# Mutating a minibinder against a SnoaL-like protein

The surface covered by this binder was a stretch of β-sheet and its bordering loops on a SnoaL-like domain-containing protein from Sphingomonadaceae. Aromatic and aliphatic side chains lay there among charged ones.

Target sequence: MKRSHLCLPVAGNNVAGKRGTRQGLRRVLAAGVSLMAALTISQTALAGTPAADANVKLVQTFLADVRVATFQHHDPKEIRSVSERYISGDYVQHSAGMEPGRDGYIDSMVKLAKGPEAGGPPMPPIEDLYWIADGDKVVWVSRIQLPGQDKPEFMFNMMRIQNGKIVEHWGK

Starting minibinder: MAEKKRYGIYIDLASAEDPQEALADAFRRMNEIYDRDPDAEVVFHIRKSDGSRKEVTISLDELELEE

Predicted starting complex, target first:
Amino acid sequence: MKRSHLCLPVAGNNVAGKRGTRQGLRRVLAAGVSLMAALTISQTALAGTPAADANVKLVQTFLADVRVATFQHHDPKEIRSVSERYISGDYVQHSAGMEPGRDGYIDSMVKLAKGPEAGGPPMPPIEDLYWIADGDKVVWVSRIQLPGQDKPEFMFNMMRIQNGKIVEHWGK
Amino acid sequence: MAEKKRYGIYIDLASAEDPQEALADAFRRMNEIYDRDPDAEVVFHIRKSDGSRKEVTISLDELELEE
Repeated sequence: MKRSHLCLPVAGNNVAGKRGTRQGLRRVLAAGVSLMAALTISQTALAGTPAADANVKLVQTFLADVRVATFQHHDPKEIRSVSERYISGDYVQHSAGMEPGRDGYIDSMVKLAKGPEAGGPPMPPIEDLYWIADGDKVVWVSRIQLPGQDKPEFMFNMMRIQNGKIVEHWGK
Repeated sequence: MAEKKRYGIYIDLASAEDPQEALADAFRRMNEIYDRDPDAEVVFHIRKSDGSRKEVTISLDELELEE
């Protein structure tokens, strides 16, 4: 069963049999809100080495670029270009419900990239709340309002970076 | 005025046996707290891979959901 794959490596169909209600989120994806805030809430910023801080920025930039390509531009070629720039061809996905590999991620995001007129979903409201640099890994906590849910939920994600590319993802 | 209840969530990145399960546990606990007490404070107790520790406190009722 797939939960959510919006703007994150966790992808999948949001099967209607789970959270039986949804909110109309189309309005929240207007151009002015296309960038999800990566705001941290009054916490100590992560402390790390310059390389670990660079890894956080890399993941943040990837998410911003792929979210724009998917939910603003609706452009499969741009999704592939962004994904190939940031994600390794050896990419390993540990989250349940995601298609394997970098091509699996691209295919999932292309499915999301349909505009509203073609029946594609709007970008759900998402806040990237807190970021932890941990060696070659980046962990972050988000809050997201998934379609069909009455209230938002928190998500926890981790990516491993190698040679300037995303090579591995865990998340729930 | 009542004090907010405080809950702890431990995230141990140093004991790398199953990172996916560690994140799934944090996911489950955080959302259970949020369901029961949306006004709570949550303290993350994070053990980084080098053994160092961080505490992060967030207040669930003060979070803004970007629309």

All structures and binding outcomes were computational estimates, and none was measured.

The 67-residue binder laid its first helix across the target's Phe154, Phe156 and Trp170, while its strands and loops reached Tyr130, Ile132, Asp134 and Arg143. Below, residues numbered above 67 are the target's, and the rest are the binder's unless marked otherwise. Each variant was built on and compared with the incumbent, the best design so far.

## Asparagine 31 to glutamine, aspartate 35 to tyrosine, valine 56 to glutamate, glutamate 66 to methionine

This variant's affinity was estimated to be lower than that of the starting design. On the helix, Gln31 kept the hydrogen bond to the target's Phe154 backbone, but neutral Tyr35 merely rested against Lys151, where aspartate had formed a salt bridge. Losing that charge pair may have contributed.

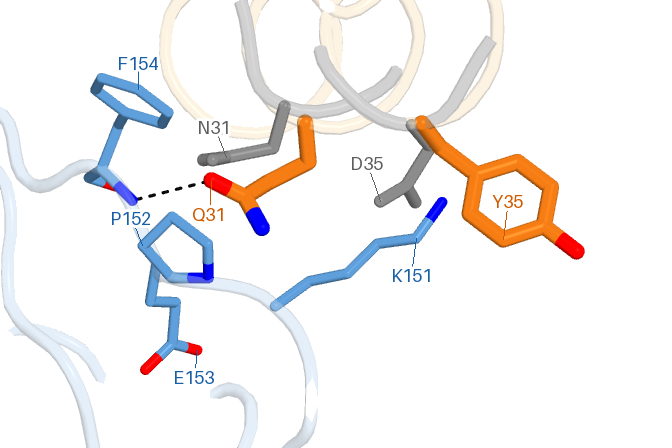
Asparagine 31 to glutamine and aspartate 35 to tyrosine, with old side chains gray, new ones orange, and target Lys151, Pro152, Glu153 and Phe154 blue. Each close-up shows one of several predicted models, with close polar atoms joined by dashes; only those that persist from model to model count as bonds in the text.

## Phenylalanine 27 to leucine, lysine 54 to methionine, threonine 57 to serine, glutamate 66 to tryptophan

Relative to the incumbent, these mutations made a poorer predicted binder. In the tail, Trp66 spread over the target's Pro125, Arg143 and Pro152, where glutamate had only grazed Pro125. However, the binder shifted, and Leu13, Leu23 and Leu65 lost contacts, perhaps offsetting the new packing.

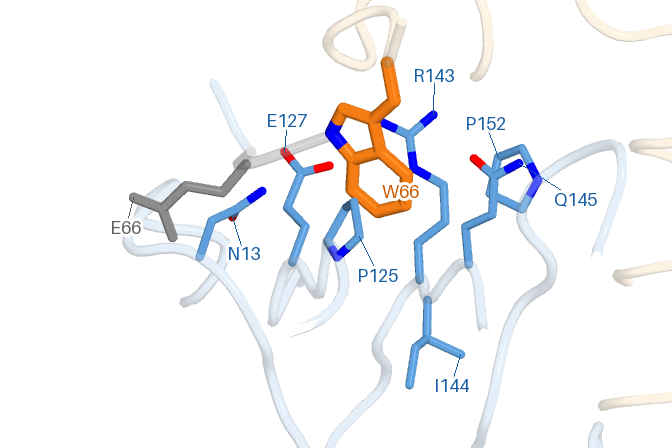
Glutamate 66 to tryptophan near target Pro125, Arg143 and Pro152, with the old binder overlaid on the new pose.

## Glutamine 20 to serine, aspartate 35 to leucine, phenylalanine 44 to tyrosine, glutamate 67 to aspartate

This variant was predicted to bind far worse. On the helix, Gln20 had lain against the target's His94 and Trp170 and hydrogen-bonded to the Gly171 backbone, a span serine seemed too short to cover. Leu35 also gave up the salt bridge to Lys151.

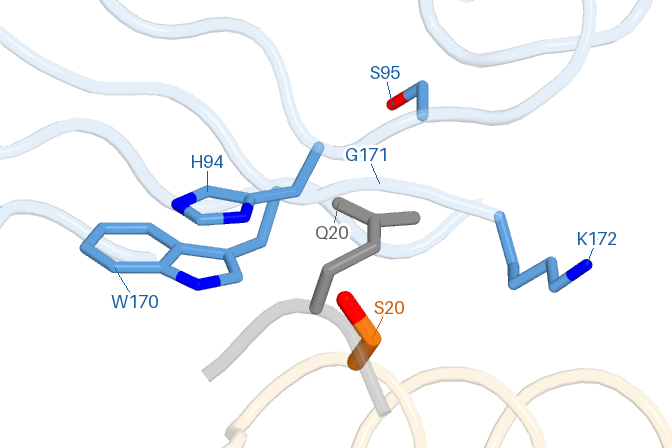
Glutamine 20 to serine beside target His94, Trp170 and Gly171.

## Leucine 23 to lysine, tyrosine 34 to phenylalanine, isoleucine 46 to tyrosine, leucine 65 to arginine

The sequence containing these mutations bound far more loosely in the prediction. It could not be placed reliably, so its contacts were unknown. Helical Leu23 had nestled against the target's Phe156 and Trp170, where burying a charge would plausibly be costly.

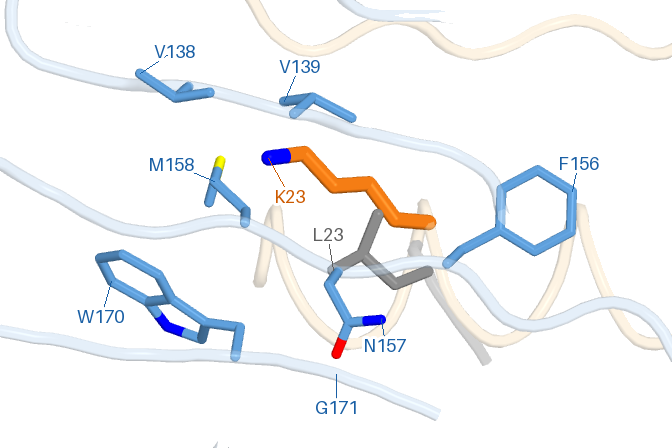
Leucine 23 to lysine near target Phe156, Asn157 and Trp170, with the variant overlaid on the earlier pose.

## Leucine 13 to tyrosine, glutamine 20 to lysine, glutamate 64 to arginine

With these mutations, affinity was expected to fall sharply. Tyr13, in a loop, gained a hydrogen bond to the target's Asp134. Lys20, however, left Trp170 and bonded to the backbone of His94 instead of Gly171, and position 64 lost its backbone bond to Arg143. The new bonds apparently did not compensate.

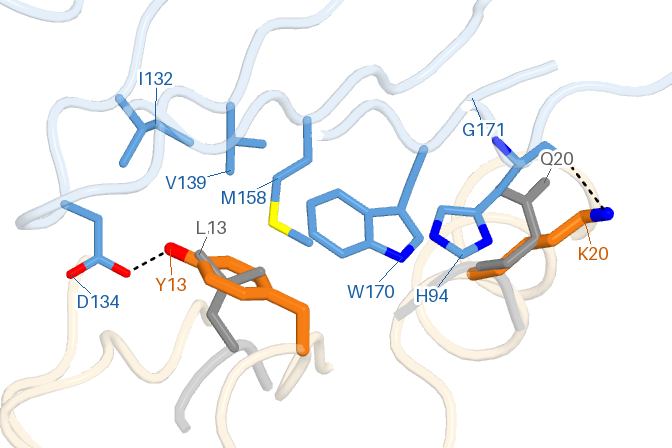
Leucine 13 to tyrosine and glutamine 20 to lysine among target His94, Asp134 and Trp170.

## Proline 19 to lysine, phenylalanine 27 to glutamine, serine 49 to threonine

Once these mutations were introduced, the modelled interaction stayed about as strong, and the starting design remained the incumbent. In a shifted pose, Lys19 added contact with the target's Lys137, while Gln27 left Glu153 and Lys172 and hydrogen-bonded to the Phe156 backbone. Thr49, retaining a hydroxyl, preserved the bonds to Asp134.

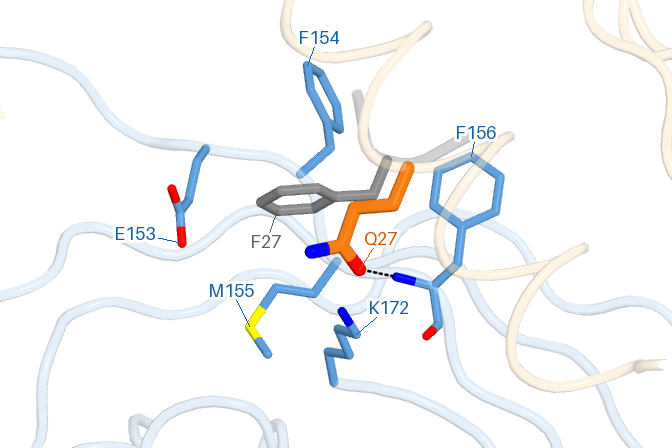
Phenylalanine 27 to glutamine beside target Phe154, Met155 and Phe156.

## Isoleucine 46 to glutamate, leucine 63 to phenylalanine, glutamate 66 to serine

This variant's estimated affinity was below the incumbent's. Phe63 reproduced leucine's contacts, and Glu46, on the second strand, gained a hydrogen bond to the target's Tyr130. It also put a carboxylate against nonpolar Ile132, which may have cost more than the bond returned.

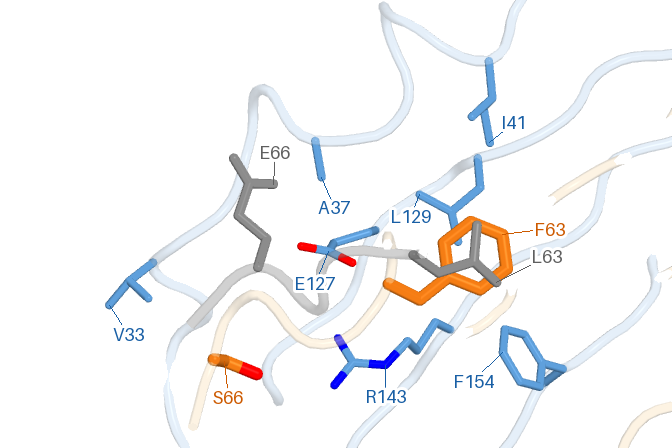
Leucine 63 to phenylalanine and glutamate 66 to serine near target Leu129, Arg143 and Phe154.

## Proline 19 to tyrosine, phenylalanine 27 to lysine, glutamate 67 to glutamine

Relative to the incumbent, these mutations made a better predicted binder, and all were carried forward. Where phenylalanine had offered only packing, Lys27 formed a salt bridge with the target's Glu153 and a hydrogen bond to the Lys172 backbone. Tyr19 added Lys137 to proline's contacts with Met158 and Trp170, and Tyr34 gained a hydrogen bond to Arg143. Gln67 made no lasting contact, so the helix mutations were the likelier contributors.

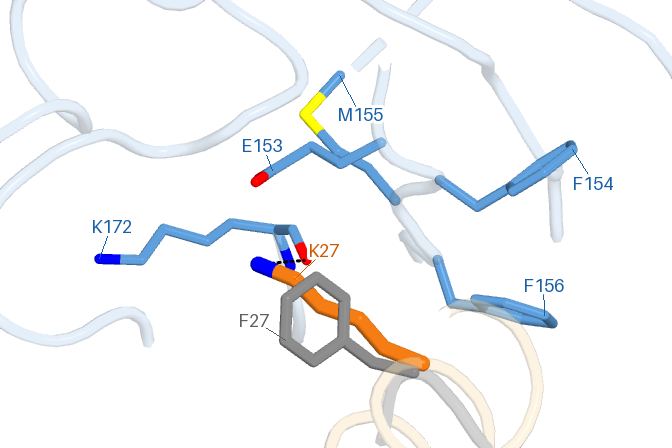
Phenylalanine 27 to lysine beside target Glu153, Phe156 and Lys172.

## Isoleucine 11 to lysine, leucine 23 to isoleucine, methionine 30 to leucine, lysine 54 to alanine

The prediction for this variant was weaker binding. On the first strand, Lys11 abandoned isoleucine's contact with the target's Phe156. The binder shifted, and β-branched Ile23 missed Asn157 and Trp170, suggesting poorer coverage of the aromatic surface.

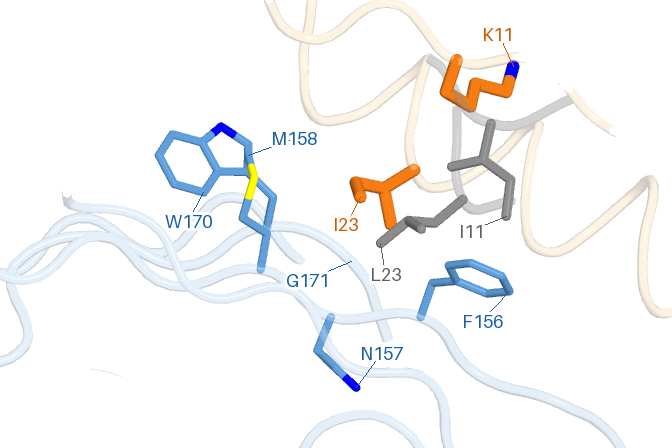
Leucine 23 to isoleucine and isoleucine 11 to lysine near target Phe156 and Trp170.

## Tyrosine 19 to methionine, glutamine 20 to histidine, methionine 30 to valine, leucine 65 to tyrosine

This sequence was computed to bind more loosely. As the binder moved, Met19 lost the target's Trp170, His20 lacked the Gly171 bond, and the shorter Val30 no longer reached Phe156. Tyr65 also left Ile126 and Arg143, so any of the four could have been responsible.

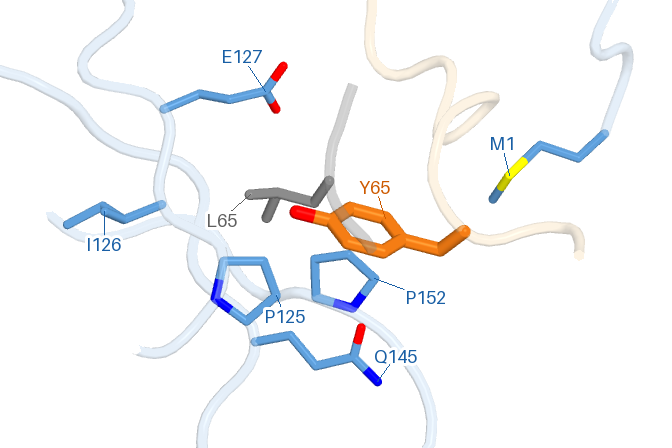
Leucine 65 to tyrosine near target Ile126 and Glu127, with the old binder overlaid on the new pose.

## Glutamine 20 to tyrosine, serine 49 to asparagine, threonine 57 to methionine

A binder carrying these mutations was expected to lose affinity. In an altered pose, bulky Tyr20 leaned on the target's Lys172 in place of all glutamine's partners. In its loop, Asn49 kept the backbone bond to Asp134 but lost the one made by serine's hydroxyl.

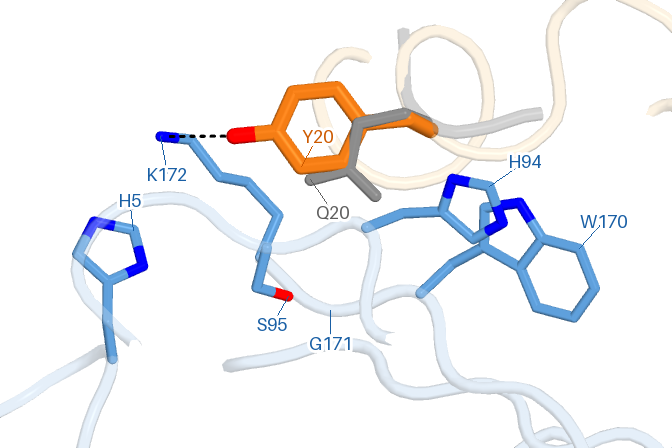
Glutamine 20 to tyrosine near target His94, Trp170 and Lys172, with the old binder overlaid on the new pose.

## Glutamine 20 to glutamate, leucine 23 to lysine, alanine 26 to valine, asparagine 31 to aspartate

Once these mutations were made, the modelled interaction weakened greatly. The binder shifted, and the hydrogen bonds from positions 20 and 31 to the target's Gly171 and Phe154 backbones vanished, plausibly because carboxylates cannot donate as amides do. Lys23 also brought a charge against Phe156.

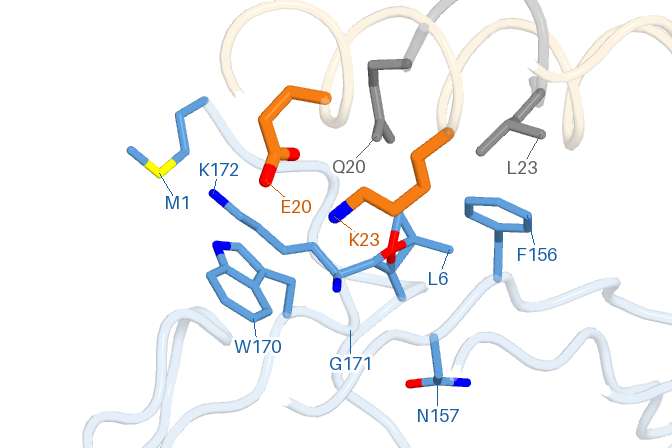
Leucine 23 to lysine and glutamine 20 to glutamate near target Phe156, Trp170 and Gly171.

## Tyrosine 19 to glutamate, glutamine 20 to isoleucine, lysine 27 to phenylalanine, leucine 65 to glutamine

This variant's affinity was estimated to be lower than the incumbent's. In a shifted pose, Glu19 paired with the target's Lys137 but approached the like-charged Asp134. Ile20 and Phe27 found hydrophobic contacts while surrendering the Gly171 hydrogen bond and the Glu153 salt bridge.

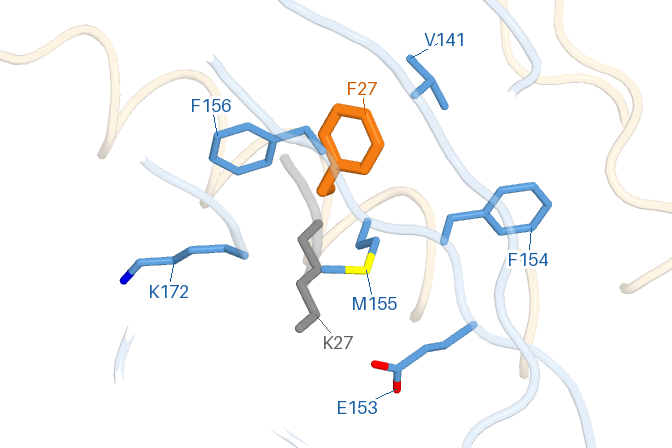
Lysine 27 to phenylalanine among target Val141, Glu153, Phe154 and Phe156.

## Tyrosine 19 to phenylalanine, lysine 27 to methionine, glutamate 64 to arginine, leucine 65 to glutamine

These mutations made a roughly equivalent predicted binder and were not kept. Phe19 held tyrosine's contacts without the hydroxyl. Met27 lost the salt bridge but lay along the target's Phe154, Met155 and Phe156, suggesting that packing could replace charge pairing here.

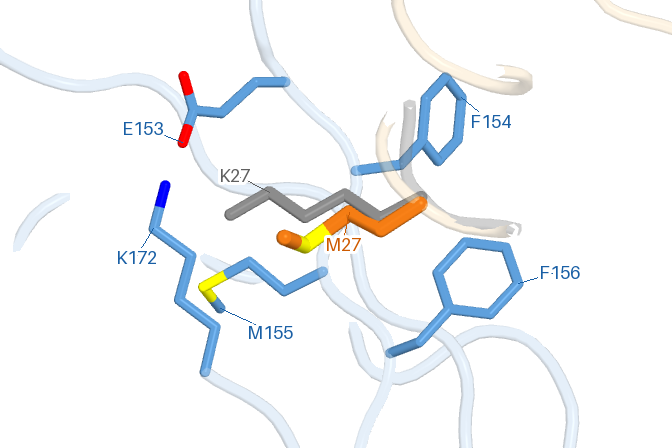
Lysine 27 to methionine beside target Glu153, Phe154 and Phe156.

## Tyrosine 19 to arginine, lysine 27 to tryptophan, glutamate 64 to arginine

This variant was predicted to bind about as well as the incumbent, which stayed. Although the binder shifted, Arg19 retained tyrosine's partners, even the target's like-charged Lys137, and Trp27 hydrogen-bonded to Glu153. As in the preceding variant, the bond from Tyr34 to Arg143 disappeared without evident net cost.

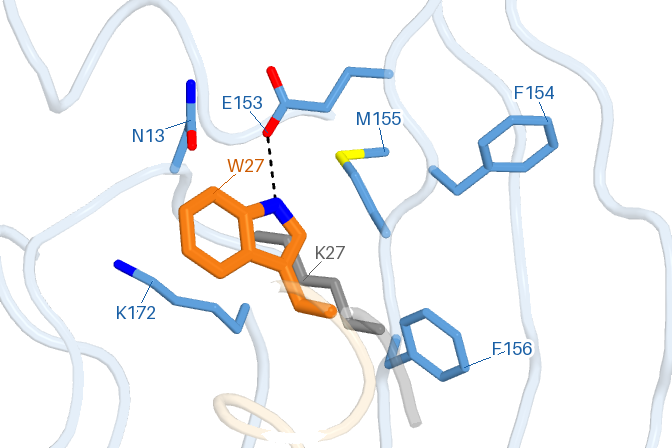
Lysine 27 to tryptophan beside target Glu153, Phe156 and Lys172.

## Aspartate 25 to arginine, arginine 28 to lysine, phenylalanine 44 to leucine, lysine 54 to glutamine

The sequence containing these mutations was computed to bind more tightly and became the incumbent. The pose shifted, and on the third strand Gln54 settled against the target's Leu46 and Ile132, where lysine had only brushed Ile132. Leu44 kept Phe156 but lost Val141, and helix positions 25 and 28 made no lasting contact before or after. The contacts did not clearly explain the gain.

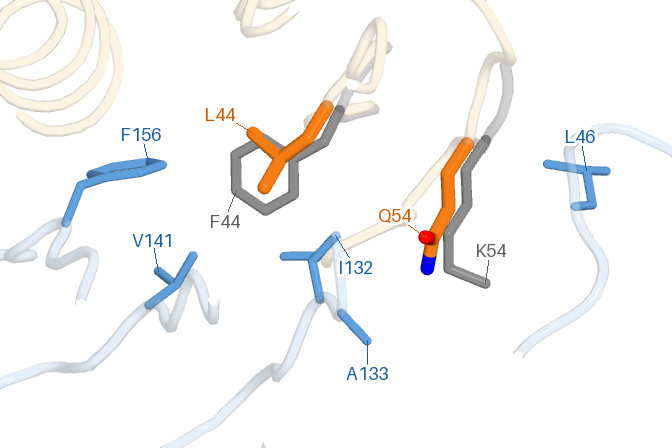
Phenylalanine 44 to leucine and lysine 54 to glutamine near target Leu46, Ile132 and Phe156.

## What the target wanted from a binder

That variant was the best overall, with a confidently modelled interface and better predicted binding than the start. It had acquired Tyr19, Arg25, Lys27, Lys28, Leu44, Gln54 and Gln67.

Final sequence: MAEKKRYGIYIDLASAEDYQEALARAKKRMNEIYDRDPDAEVVLHIRKSDGSRQEVTISLDELELEQ

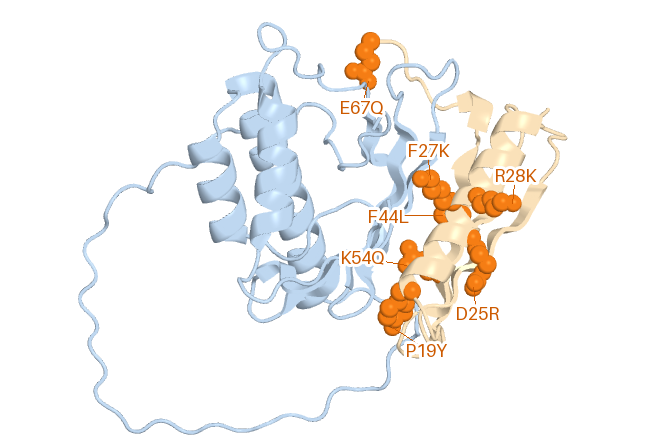
The final complex, with the target pale blue, the binder pale orange and side chains differing from the start as orange spheres.

Because mutations always came in groups, preferences at single positions remained inferences. The predictions favored nonpolar cover for the target's Phe154, Phe156 and Trp170, supplied by the binder's Ile11, Leu23, Met30 and Leu44, with Ile46 against Ile132. Around this core they favored well-placed polar groups: the amides of Gln20 and Asn31 bonded to the target backbone, and the hydroxyl of Ser49 to Asp134.

Positions 19 and 27 allowed more freedom. Tyrosine and lysine served in the best design, but variants pairing phenylalanine with methionine, or arginine with tryptophan, matched their incumbent while keeping position 19 against Met158 and Trp170.

The predictions disfavored every variant that replaced Gln20, Leu23, Met30, Asn31 or Asp35, and every one that put a charge at position 11, 23 or 46. Both variants with lysine at 23, facing the target's aromatic surface, suffered large predicted losses.